Scientist: The target is the pentacotripeptide-repeat region of a PRORP domain-containing protein from Pentapetalae.
Target sequence: MLEKGPEPNLISYSCLIDGYFKSQNLENAFELYEELLNRKISPNIVCYSILTDGLCKRGLMTEASLAFHCAKDRRLVPDVIAYAILILGYCKVGNVVEGQMWYERMLRDGIVPDDVMKTTIVEPYLKRD
Starting binder: MEEEFRDLARAGTREEAERRFREGYRRFREALASGEYDEEEVIYFAHRLNFYYDAILDLLARR

Modelled complex:
């Protein structure tokens, strides 16, 4: 409860947005994201990852990929989890070809998969090179 | 904090995955309460844990 604290910050919005996605309340999640922008709070890569993940879990892959590109346009640096979210999202909707293309892009951008990503995404869903 | 992710990834059953997820979340809550970690760092780790937990559950459901 933030009744007596300073104005809500990026961390507070990120937690609430994630909570709304987890409870499958997409409308409220987007409303909070819009409120965050209206308050001139700049999203960071974690906030964009939460948004992208929620969109992927709803199968909204066009919107998810746009969110990823918006983060790059704002000069945020995607990390391993940002790529993993999109890659898994594409694989789960049956578009393994696009998932593989994003994995190759991740490697070209110099981001190396960690052991968790290899066992949870690369090995189970992606074809060997 | 990397150990929690590796432990989660190696879960062989849904029950084991849930237990490891709860332990990881508990440790992240303790880290936040202790004040020794940046809130942003803890939230990043929590988000990452949630993501991999969902990924592991999906894999186990396919078996």
């Amino acid at each position: 409860m933030l009744e007596k604290g300073p104005e809500p910050n990026l961390i507070s919005y990120s937690c609430l947005i994630d909570g709304y996605f987890k409870s499958q309340n997409l409308e409220n999640a987007f409303e909070l994201y819009e409120e965050l922008l209206n308050r001139k709070i700049s999203p960071n890569i974690v906030c964009y990852s939460i948004l992208t993940d929620g969109l992927c879990k709803r199968g909204l892959m066009t919107e998810a990929s746009l969110a990823f590109h918006c983060a790059k346009d704002r000069r945020l640096v995607p990390d391993v989890i940002a790529y993993a979210i999109l890659i898994l999202g594409y694989c789960k909707v049956g578009n393994v070809v696009e998932g593989q293309m994003w994995y190759e892009r991740m490697l070209r951008d110099g981001i190396v998969p960690d052991d968790v990503m290899k066992t949870t995404i690369v090995e189970p869903y992606l074809k060997r090179d | 904090m990397e150990e929690e992710f590796r432990d989660l990834a190696r879960a062989g059953t849904r029950e084991e995955a849930e237990r490891r997820f709860r332990e990881g979340y508990r440790r992240f809550r303790e880290a936040l309460a202790s004040g020794e970690y940046d809130e942003e760092e803890v939230i990043y780790f929590a988000h990452r844990l949630n993501f991999y937990y969902d990924a592991i559950l999906d894999l186990l459901a396919r078996r």
Structures and outcomes here are all computed, so any effect on binding is a model's forecast, not a measurement.

Scientist: The starting design is our first reference. The first variant carries Arg48Val and Leu59Ser, both on the binder's third helix. Arg48 packs against the target's Ile81 and forms a salt bridge with its Asp114; Leu59 packs on the target's Thr120, Pro124 and Tyr125. How does it do?

Colleague: It comes out behind in the prediction, so the reference stays. Val48 still rests on Ile81, but the salt bridge is gone, and Ser59 only grazes the three residues that Leu59 covered. Probably the lost charge and the smaller, more polar side chain both hurt, though the pair can't be separated.

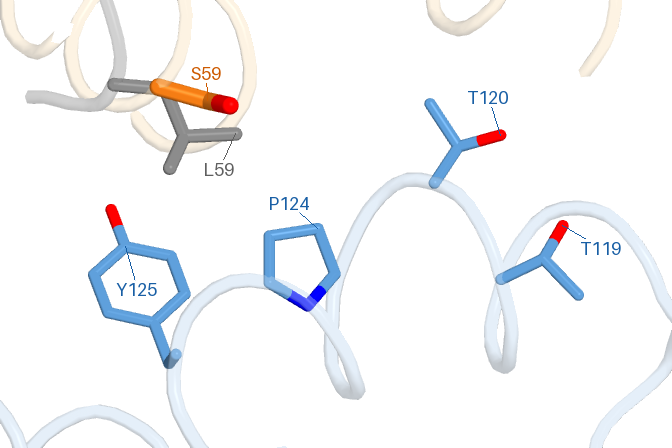
Close-up of Leu59Ser, with the old side chain in gray, the new one in orange and the target's Thr119, Thr120, Pro124 and Tyr125 in blue. Here and below, any dashes link polar atoms that lie close in one sampled model; the text follows the consensus of the predictions, so the two can differ.

Scientist: Next, Arg6His on the first helix with His47Leu on the third. Arg6 has a salt bridge with the target's Asp115, and His47 packs on its Ser49 and Ile50.

Colleague: This one outperforms the reference in silico and replaces it, so both mutations carry forward. His6 now hydrogen-bonds to the target's Asp114 and packs on Val116. Leu47 keeps Ser49 and Ile50 and adds Ile81, plausibly because a nonpolar side chain suits those isoleucines. Nearby, the binder's Phe51 gains Met117 and Ala55 gains Ile121, while Arg48 loses its salt bridge with Asp114. Tyr52 trades Ile81 and Val116 for Ile121.

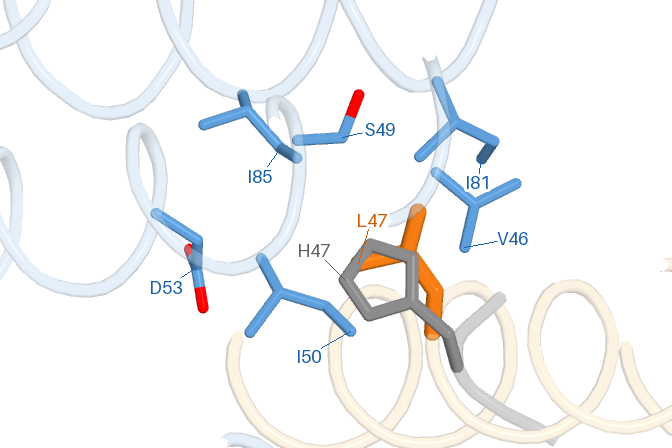
Close-up of His47Leu with the target's Val46, Ser49, Ile50, Asp53, Ile81 and Ile85.

Scientist: From that new reference, take Leu47Val and Leu59Gly. Leu47 packs on the target's Ser49, Ile50 and Ile81; Leu59 now sits against Ile121, Pro124 and Tyr125.

Colleague: It is expected to be a much weaker binder, and the reference holds. The model finds no placement it trusts, so there are no new contacts to read. Both replacements are smaller, which may leave too little nonpolar surface, but neither is tested alone.

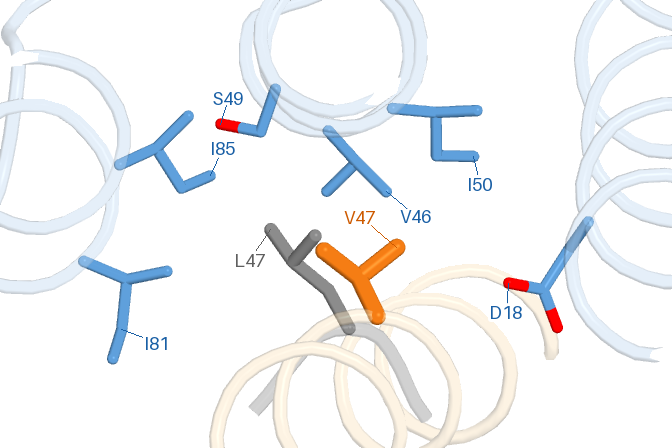
Close-up of Leu47Val with the target's Asp18, Val46, Ser49, Ile50, Ile81 and Ile85.

Scientist: Now four mutations: Tyr25Arg, Tyr44His, Ala55Leu and Leu59Tyr. Tyr25, on the second helix, has no steady target contact. Tyr44 packs on the target's Val46 and Asp79 and hydrogen-bonds to Asp79, Ala55 touches Ile121, and Leu59 is as before.

Colleague: The variant falls far behind in the prediction and is dropped. Its pose is too uncertain to give contacts. One possible factor is bulk, since Ala55Leu and Leu59Tyr both enlarge side chains near Ile121, but the blame can't be assigned.

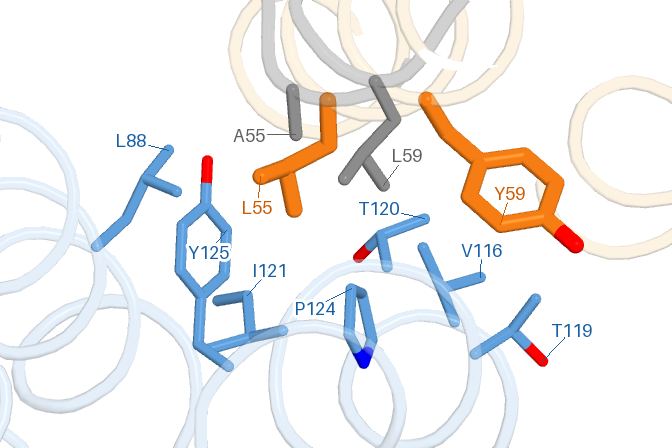
Close-up of Leu59Tyr and Ala55Leu with the target's Leu88, Val116, Thr119, Thr120, Ile121, Pro124 and Tyr125.

Scientist: What about Tyr25Gln, Ala33Arg, Leu49Asn and Asp54Tyr? The first three residues have no steady target contact. Asp54 packs on the target's Lys57 and forms a salt bridge with it, despite lying near the like-charged Asp53.

Colleague: It underperforms the reference in silico by a wide margin, so nothing carries over. No dependable binding arrangement emerges. Tyrosine lacks the negative charge that pairs with Lys57, which may contribute, but three other changes come with it.

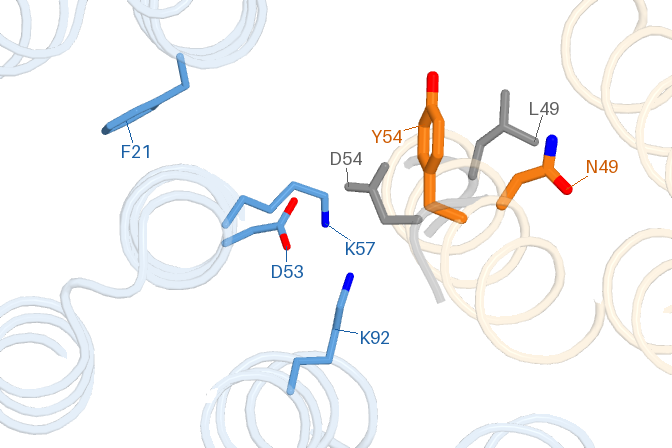
Close-up of Asp54Tyr and Leu49Asn with the target's Phe21, Asp53, Lys57 and Lys92.

Scientist: Another set of four: Glu2Arg, Glu40Asp, Leu47Arg and Asp54Asn. Glu2 lies near the target's Asp114, a like charge. Glu40 grazes Asn44 and Val46, Leu47 covers Ser49, Ile50 and Ile81, and Asp54 pairs with Lys57.

Colleague: A far weaker binder is expected, and the reference is unchanged. Again the modelled pose is unreliable. Leu47Arg likely puts a charge where the target offers mostly nonpolar surface. Easing the repulsion at position 2 doesn't rescue the set.

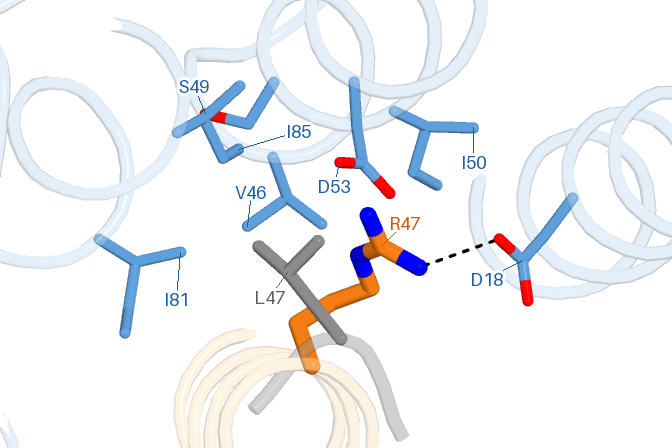
Close-up of Leu47Arg with the target's Asp18, Val46, Ser49, Ile50, Asp53, Ile81 and Ile85.

Scientist: Then Phe21Trp and Leu59Tyr. Phe21, on the second helix, has no steady target contact, while Leu59 packs on the target's Ile121, Pro124 and Tyr125.

Colleague: This variant comes out behind, plainly but not drastically, and the reference remains. Trp21 still touches nothing steadily. Tyr59 keeps Pro124 and picks up Thr119, but loses Ile121 and Tyr125, perhaps because its larger, more polar side chain fits there less well. Elsewhere, the binder's His6 shifts its hydrogen bond from Asp114 to Asp115 and leaves Val116, while Ala9 gains Val116 and Tyr52 gains Ile81.

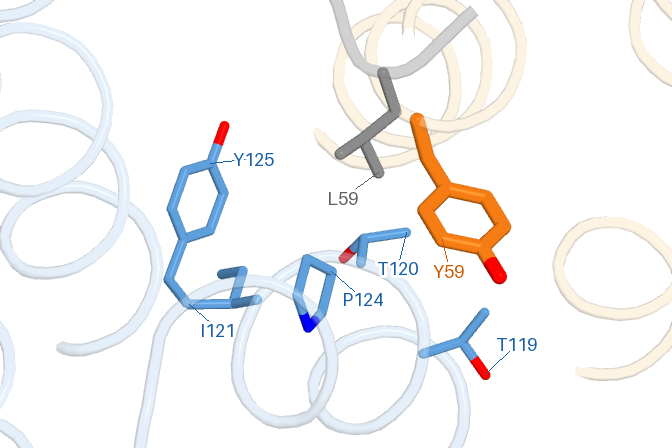
Close-up of Leu59Tyr with the target's Thr119, Thr120, Ile121, Pro124 and Tyr125.

Scientist: Consider Phe28Asp, Leu32Lys, Glu40Met and Ala46Leu. Only Glu40 meets the target, grazing Asn44 and Val46.

Colleague: The prediction puts it far behind, so the reference stands. The model reaches no trustworthy pose. The reference's contacts don't explain so large a drop; perhaps the new charges at 28 and 32, in place of nonpolar side chains, unsettle the binder itself.

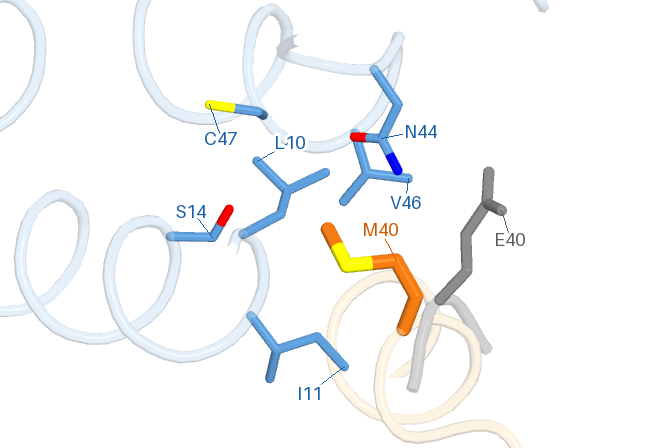
Close-up of Glu40Met with the target's Leu10, Ile11, Ser14, Asn44, Val46 and Cys47.

Scientist: Next, Glu39Phe, Phe51Arg, Asp58Met and Leu59Trp. Glu39 packs on the target's Ile11. Phe51 reaches Ile81, Ala84, Ile85, Leu88, Met117 and Ile121. Asp58 packs on Tyr125 and hydrogen-bonds to it, and Leu59 keeps its usual three partners.

Colleague: It underperforms heavily in silico, and none of the four is kept. No firm interface is predicted. A charged arginine is probably a poor match for the nonpolar patch under Phe51, though all four mutations touch contact positions.

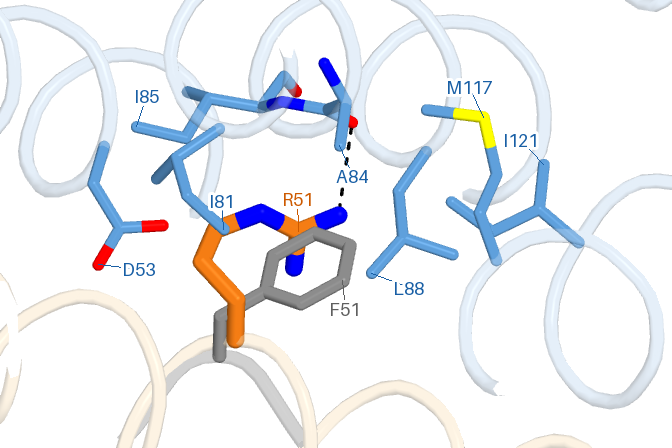
Close-up of Phe51Arg with the target's Asp53, Ile81, Ala84, Ile85, Leu88, Met117 and Ile121.

Scientist: And Glu2Lys, Leu47Lys, Tyr52His and Leu59Arg? Glu2 is near the target's Asp114, Leu47 packs on Ser49, Ile50 and Ile81, Tyr52 on Met117 and Ile121, and Leu59 on Ile121, Pro124 and Tyr125.

Colleague: It is expected to bind much more weakly than the reference, which we keep. The binding mode is left unresolved. Two leucines give way to positively charged side chains, which likely costs nonpolar contact, but the share of each is unknown.

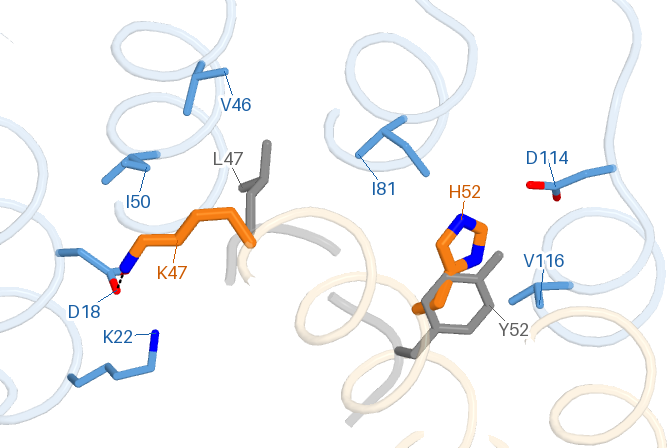
Close-up of Leu47Lys and Tyr52His with the target's Asp18, Lys22, Val46, Ile50, Ile81, Asp114 and Val116.

Scientist: A pair this time: Leu47Pro and Ala55Leu. Leu47 has its contacts with the target's Ser49, Ile50 and Ile81, and Ala55 touches Ile121.

Colleague: The variant lands far behind in the prediction, leaving the reference in place. No pose is convincing enough to describe. Proline tends to disrupt helices, and position 47 lies within one, so that is a likely factor, with Ala55Leu as a possible second.

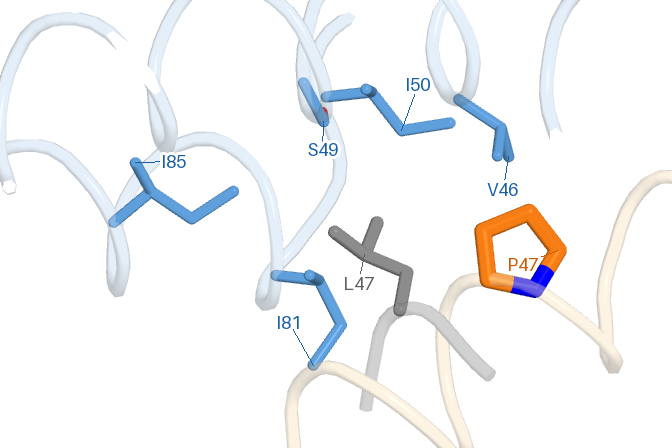
Close-up of Leu47Pro with the target's Val46, Ser49, Ile50, Ile81 and Ile85.

Scientist: Now Glu2Ser, Phe21Ala, Tyr52Phe and Leu59Ile. Glu2 is near the target's Asp114, Phe21 makes no steady contact, Tyr52 packs on Met117 and Ile121, and Leu59 on Ile121, Pro124 and Tyr125.

Colleague: In silico it underperforms by a large margin, and the reference survives. The placement is again too doubtful to read. Tyr52Phe and Leu59Ile are modest changes, and the contacts don't show why the set fares so badly.

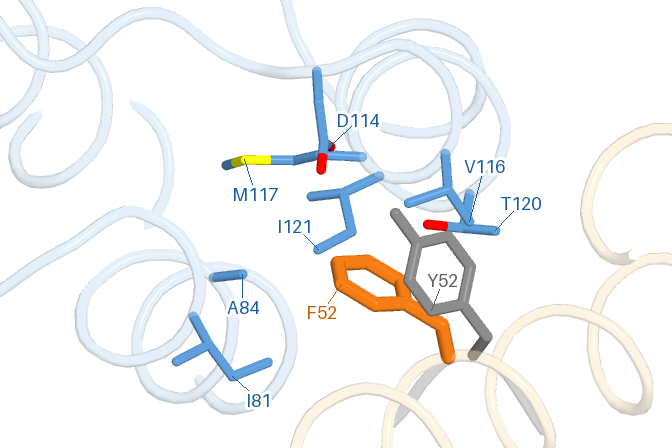
Close-up of Tyr52Phe with the target's Ile81, Ala84, Asp114, Val116, Met117, Thr120 and Ile121.

Scientist: Tyr52Phe also appears with Arg62Asp. Tyr52 packs on the target's Met117 and Ile121; Arg62 packs on Arg128, a like charge.

Colleague: A much weaker binder is expected, so neither mutation is adopted. Here the contacts can be read: Asp62 gains a salt bridge with Arg128, as opposite charges allow, yet that doesn't make up for whatever is lost. Phe52 keeps Met117 but not Ile121, and the binder's Phe51 loses Ile81 and Ile121. Ile56 gains Ile121.

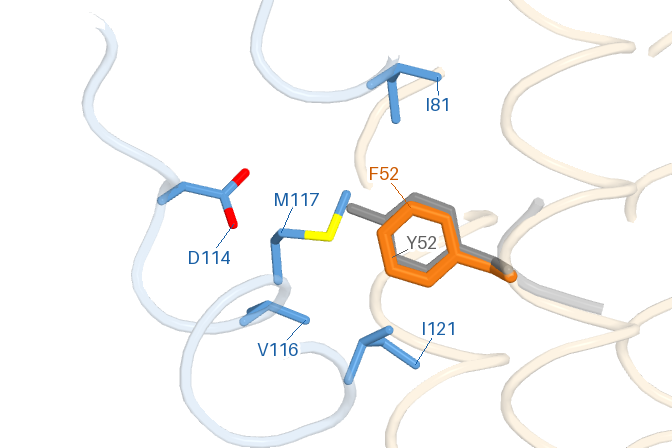
Close-up of Tyr52Phe with the target's Ile81, Asp114, Val116, Met117 and Ile121.

Scientist: What of Phe21Ile, Glu40Arg, Ile43Leu and Arg62Lys? Phe21 has no steady contact, Glu40 grazes the target's Asn44 and Val46, Ile43 lightly meets Ser14, Val46 and Ile50, and Arg62 packs on Arg128.

Colleague: It trails the reference by a long way in the prediction and is set aside. There is no settled pose to examine. Only Glu40Arg changes a charge's sign, and the light contacts involved don't account for the size of the drop.

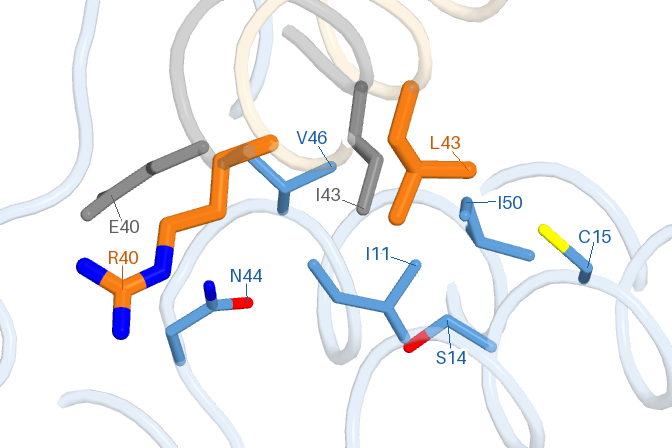
Close-up of Ile43Leu and Glu40Arg with the target's Ile11, Ser14, Cys15, Asn44, Val46 and Ile50.

Scientist: Then Ala9Gln, Phe21Asp, Asn50Trp and Ala55Trp. Ala9 grazes the target's Val116, Thr120 and Ile121, Asn50 grazes Asp18 and Lys22, Ala55 packs on Ile121, and Phe21 has no steady contact.

Colleague: Expected binding is far weaker, and the reference doesn't move. The model commits to no arrangement. Replacing the small Ala55 with a bulky tryptophan may crowd the interface, but any of the four could matter.

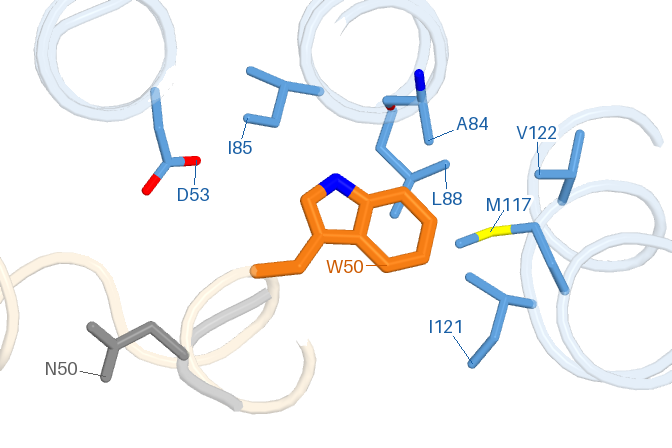
Close-up of Asn50Trp, the variant laid onto the earlier design's pose, with the target's Asp53, Ala84, Ile85, Leu88, Met117, Ile121 and Val122.

Scientist: Next come Ala9Gly and Arg62Tyr. Ala9 grazes the target's Val116, Thr120 and Ile121, and Arg62 packs on the like-charged Arg128.

Colleague: It comes out plainly behind, so the reference stays. Gly9 still brushes Val116 and Thr120 but not Ile121, as its smaller size might suggest. Tyr62 still packs on Arg128, now without the like charge, and that relief isn't enough to put the pair ahead.

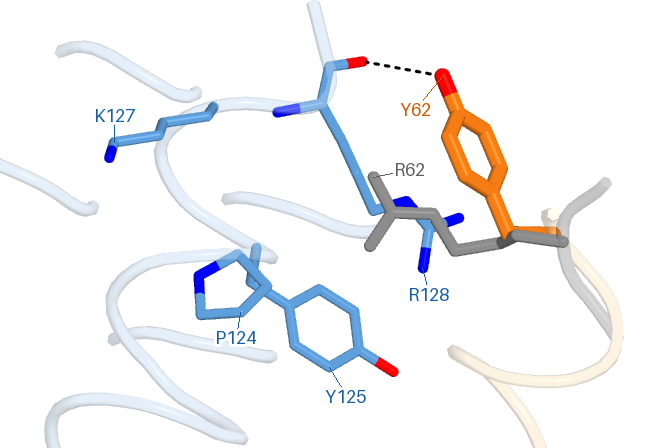
Close-up of Arg62Tyr with the target's Pro124, Tyr125, Lys127 and Arg128.

Scientist: How about Glu39Ser with Leu59Glu? Glu39 packs on the target's Ile11, and Leu59 on Ile121, Pro124 and Tyr125.

Colleague: The pair underperforms strongly in silico and isn't carried forward. Its predicted pose can't be relied on. A negative charge probably sits poorly beside Ile121 and Pro124, although Glu39Ser may add to the loss.

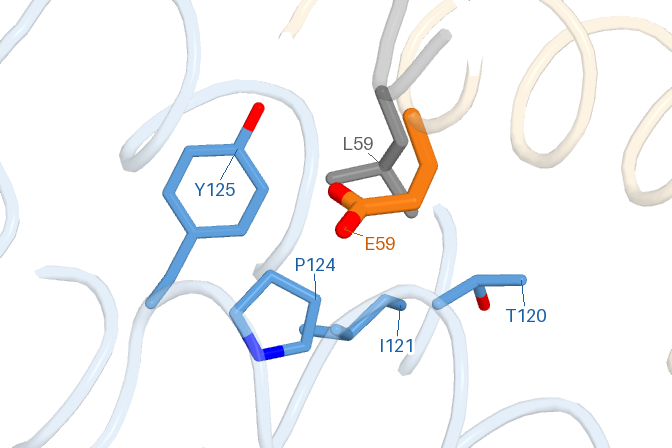
Close-up of Leu59Glu with the target's Thr120, Ile121, Pro124 and Tyr125.

Scientist: Now Tyr37Leu, Asn50Arg, Phe51Val and Ile56Val. Tyr37, in a loop, and Ile56 have no steady target contact. Asn50 grazes the target's Asp18 and Lys22, and Phe51 packs on Ile81, Ala84, Ile85, Leu88, Met117 and Ile121.

Colleague: This variant is expected to be a much stronger binder and becomes the reference, with all four mutations kept. Arg50 forms salt bridges with the target's Asp18 and Asp53, a likely benefit of its positive charge, even with Lys22 and Lys57 close by. Val51 keeps only Ile85, Val56 grazes Thr120, and Leu37 still touches nothing steadily. Elsewhere, the binder's Leu47 gains Ile85, Arg48 regains its salt bridge with Asp114, and Tyr52 swaps Ile121 for Ile81. His6 loses its hydrogen bond to Asp114. No single mutation can claim the gain.

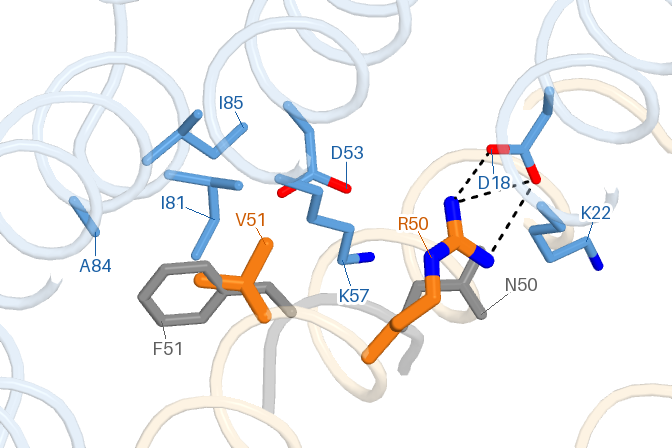
Close-up of Phe51Val and Asn50Arg with the target's Asp18, Lys22, Asp53, Lys57, Ile81, Ala84 and Ile85.

Scientist: So which design is best overall?

Colleague: That last one, predicted to be far ahead of the start. It combines Arg6His, His47Leu, Tyr37Leu, Asn50Arg, Phe51Val and Ile56Val.
Final binder: MEEEFHDLARAGTREEAERRFREGYRRFREALASGELDEEEVIYFALRLRVYYDAVLDLLARR

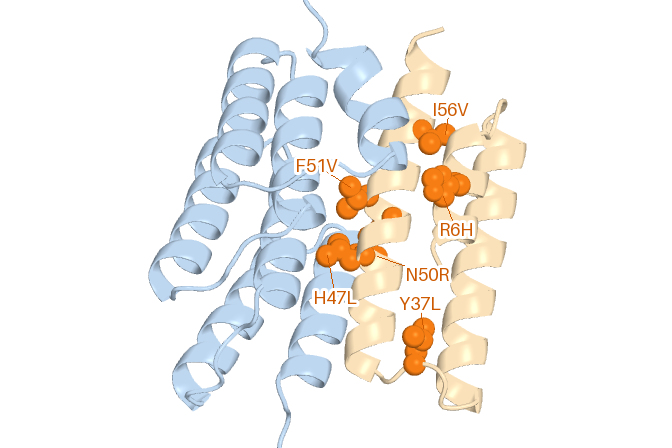
The whole final complex, with the target in pale blue, the binder in pale orange and the side chains that differ from the start as orange spheres.

Scientist: What does this target want from a binder?

Colleague: The predictions favor a third helix that is nonpolar at its center, with charges placed to meet the target's own. Position 47 favors leucine, against the target's Ser49, Ile50, Ile81 and Ile85; valine, arginine, lysine and proline all appear in losing variants. Position 59 favors leucine, on Pro124; serine, glycine, tyrosine, tryptophan, arginine, isoleucine and glutamate all sit in losing sets. At 51, valine is in the winning set and arginine in a losing one, so a nonpolar side chain looks safer, and it need not be large.

Scientist: And the charged and polar positions?

Colleague: Arginine at 50 meets Asp18 and Asp53, arginine at 48 meets Asp114, and aspartate at 54 meets Lys57. Tyrosine at 52 packs on Ile81, Val116 and Met117 and hydrogen-bonds to Asp114; histidine and phenylalanine there appear only in losing variants. Alanine at 55 stays small beside Leu88, Thr120 and Ile121, where leucine and tryptophan fare badly in company.

Scientist: What should be avoided?

Colleague: Charges in the nonpolar patch, proline within the helix, and bulk at 55. Be wary, too, of changing residues that don't touch the target: several losing sets include them, though Tyr37Leu sits in the winning one. Nearly every lesson comes from mutations made together, so each is a lead to test singly, not a settled rule.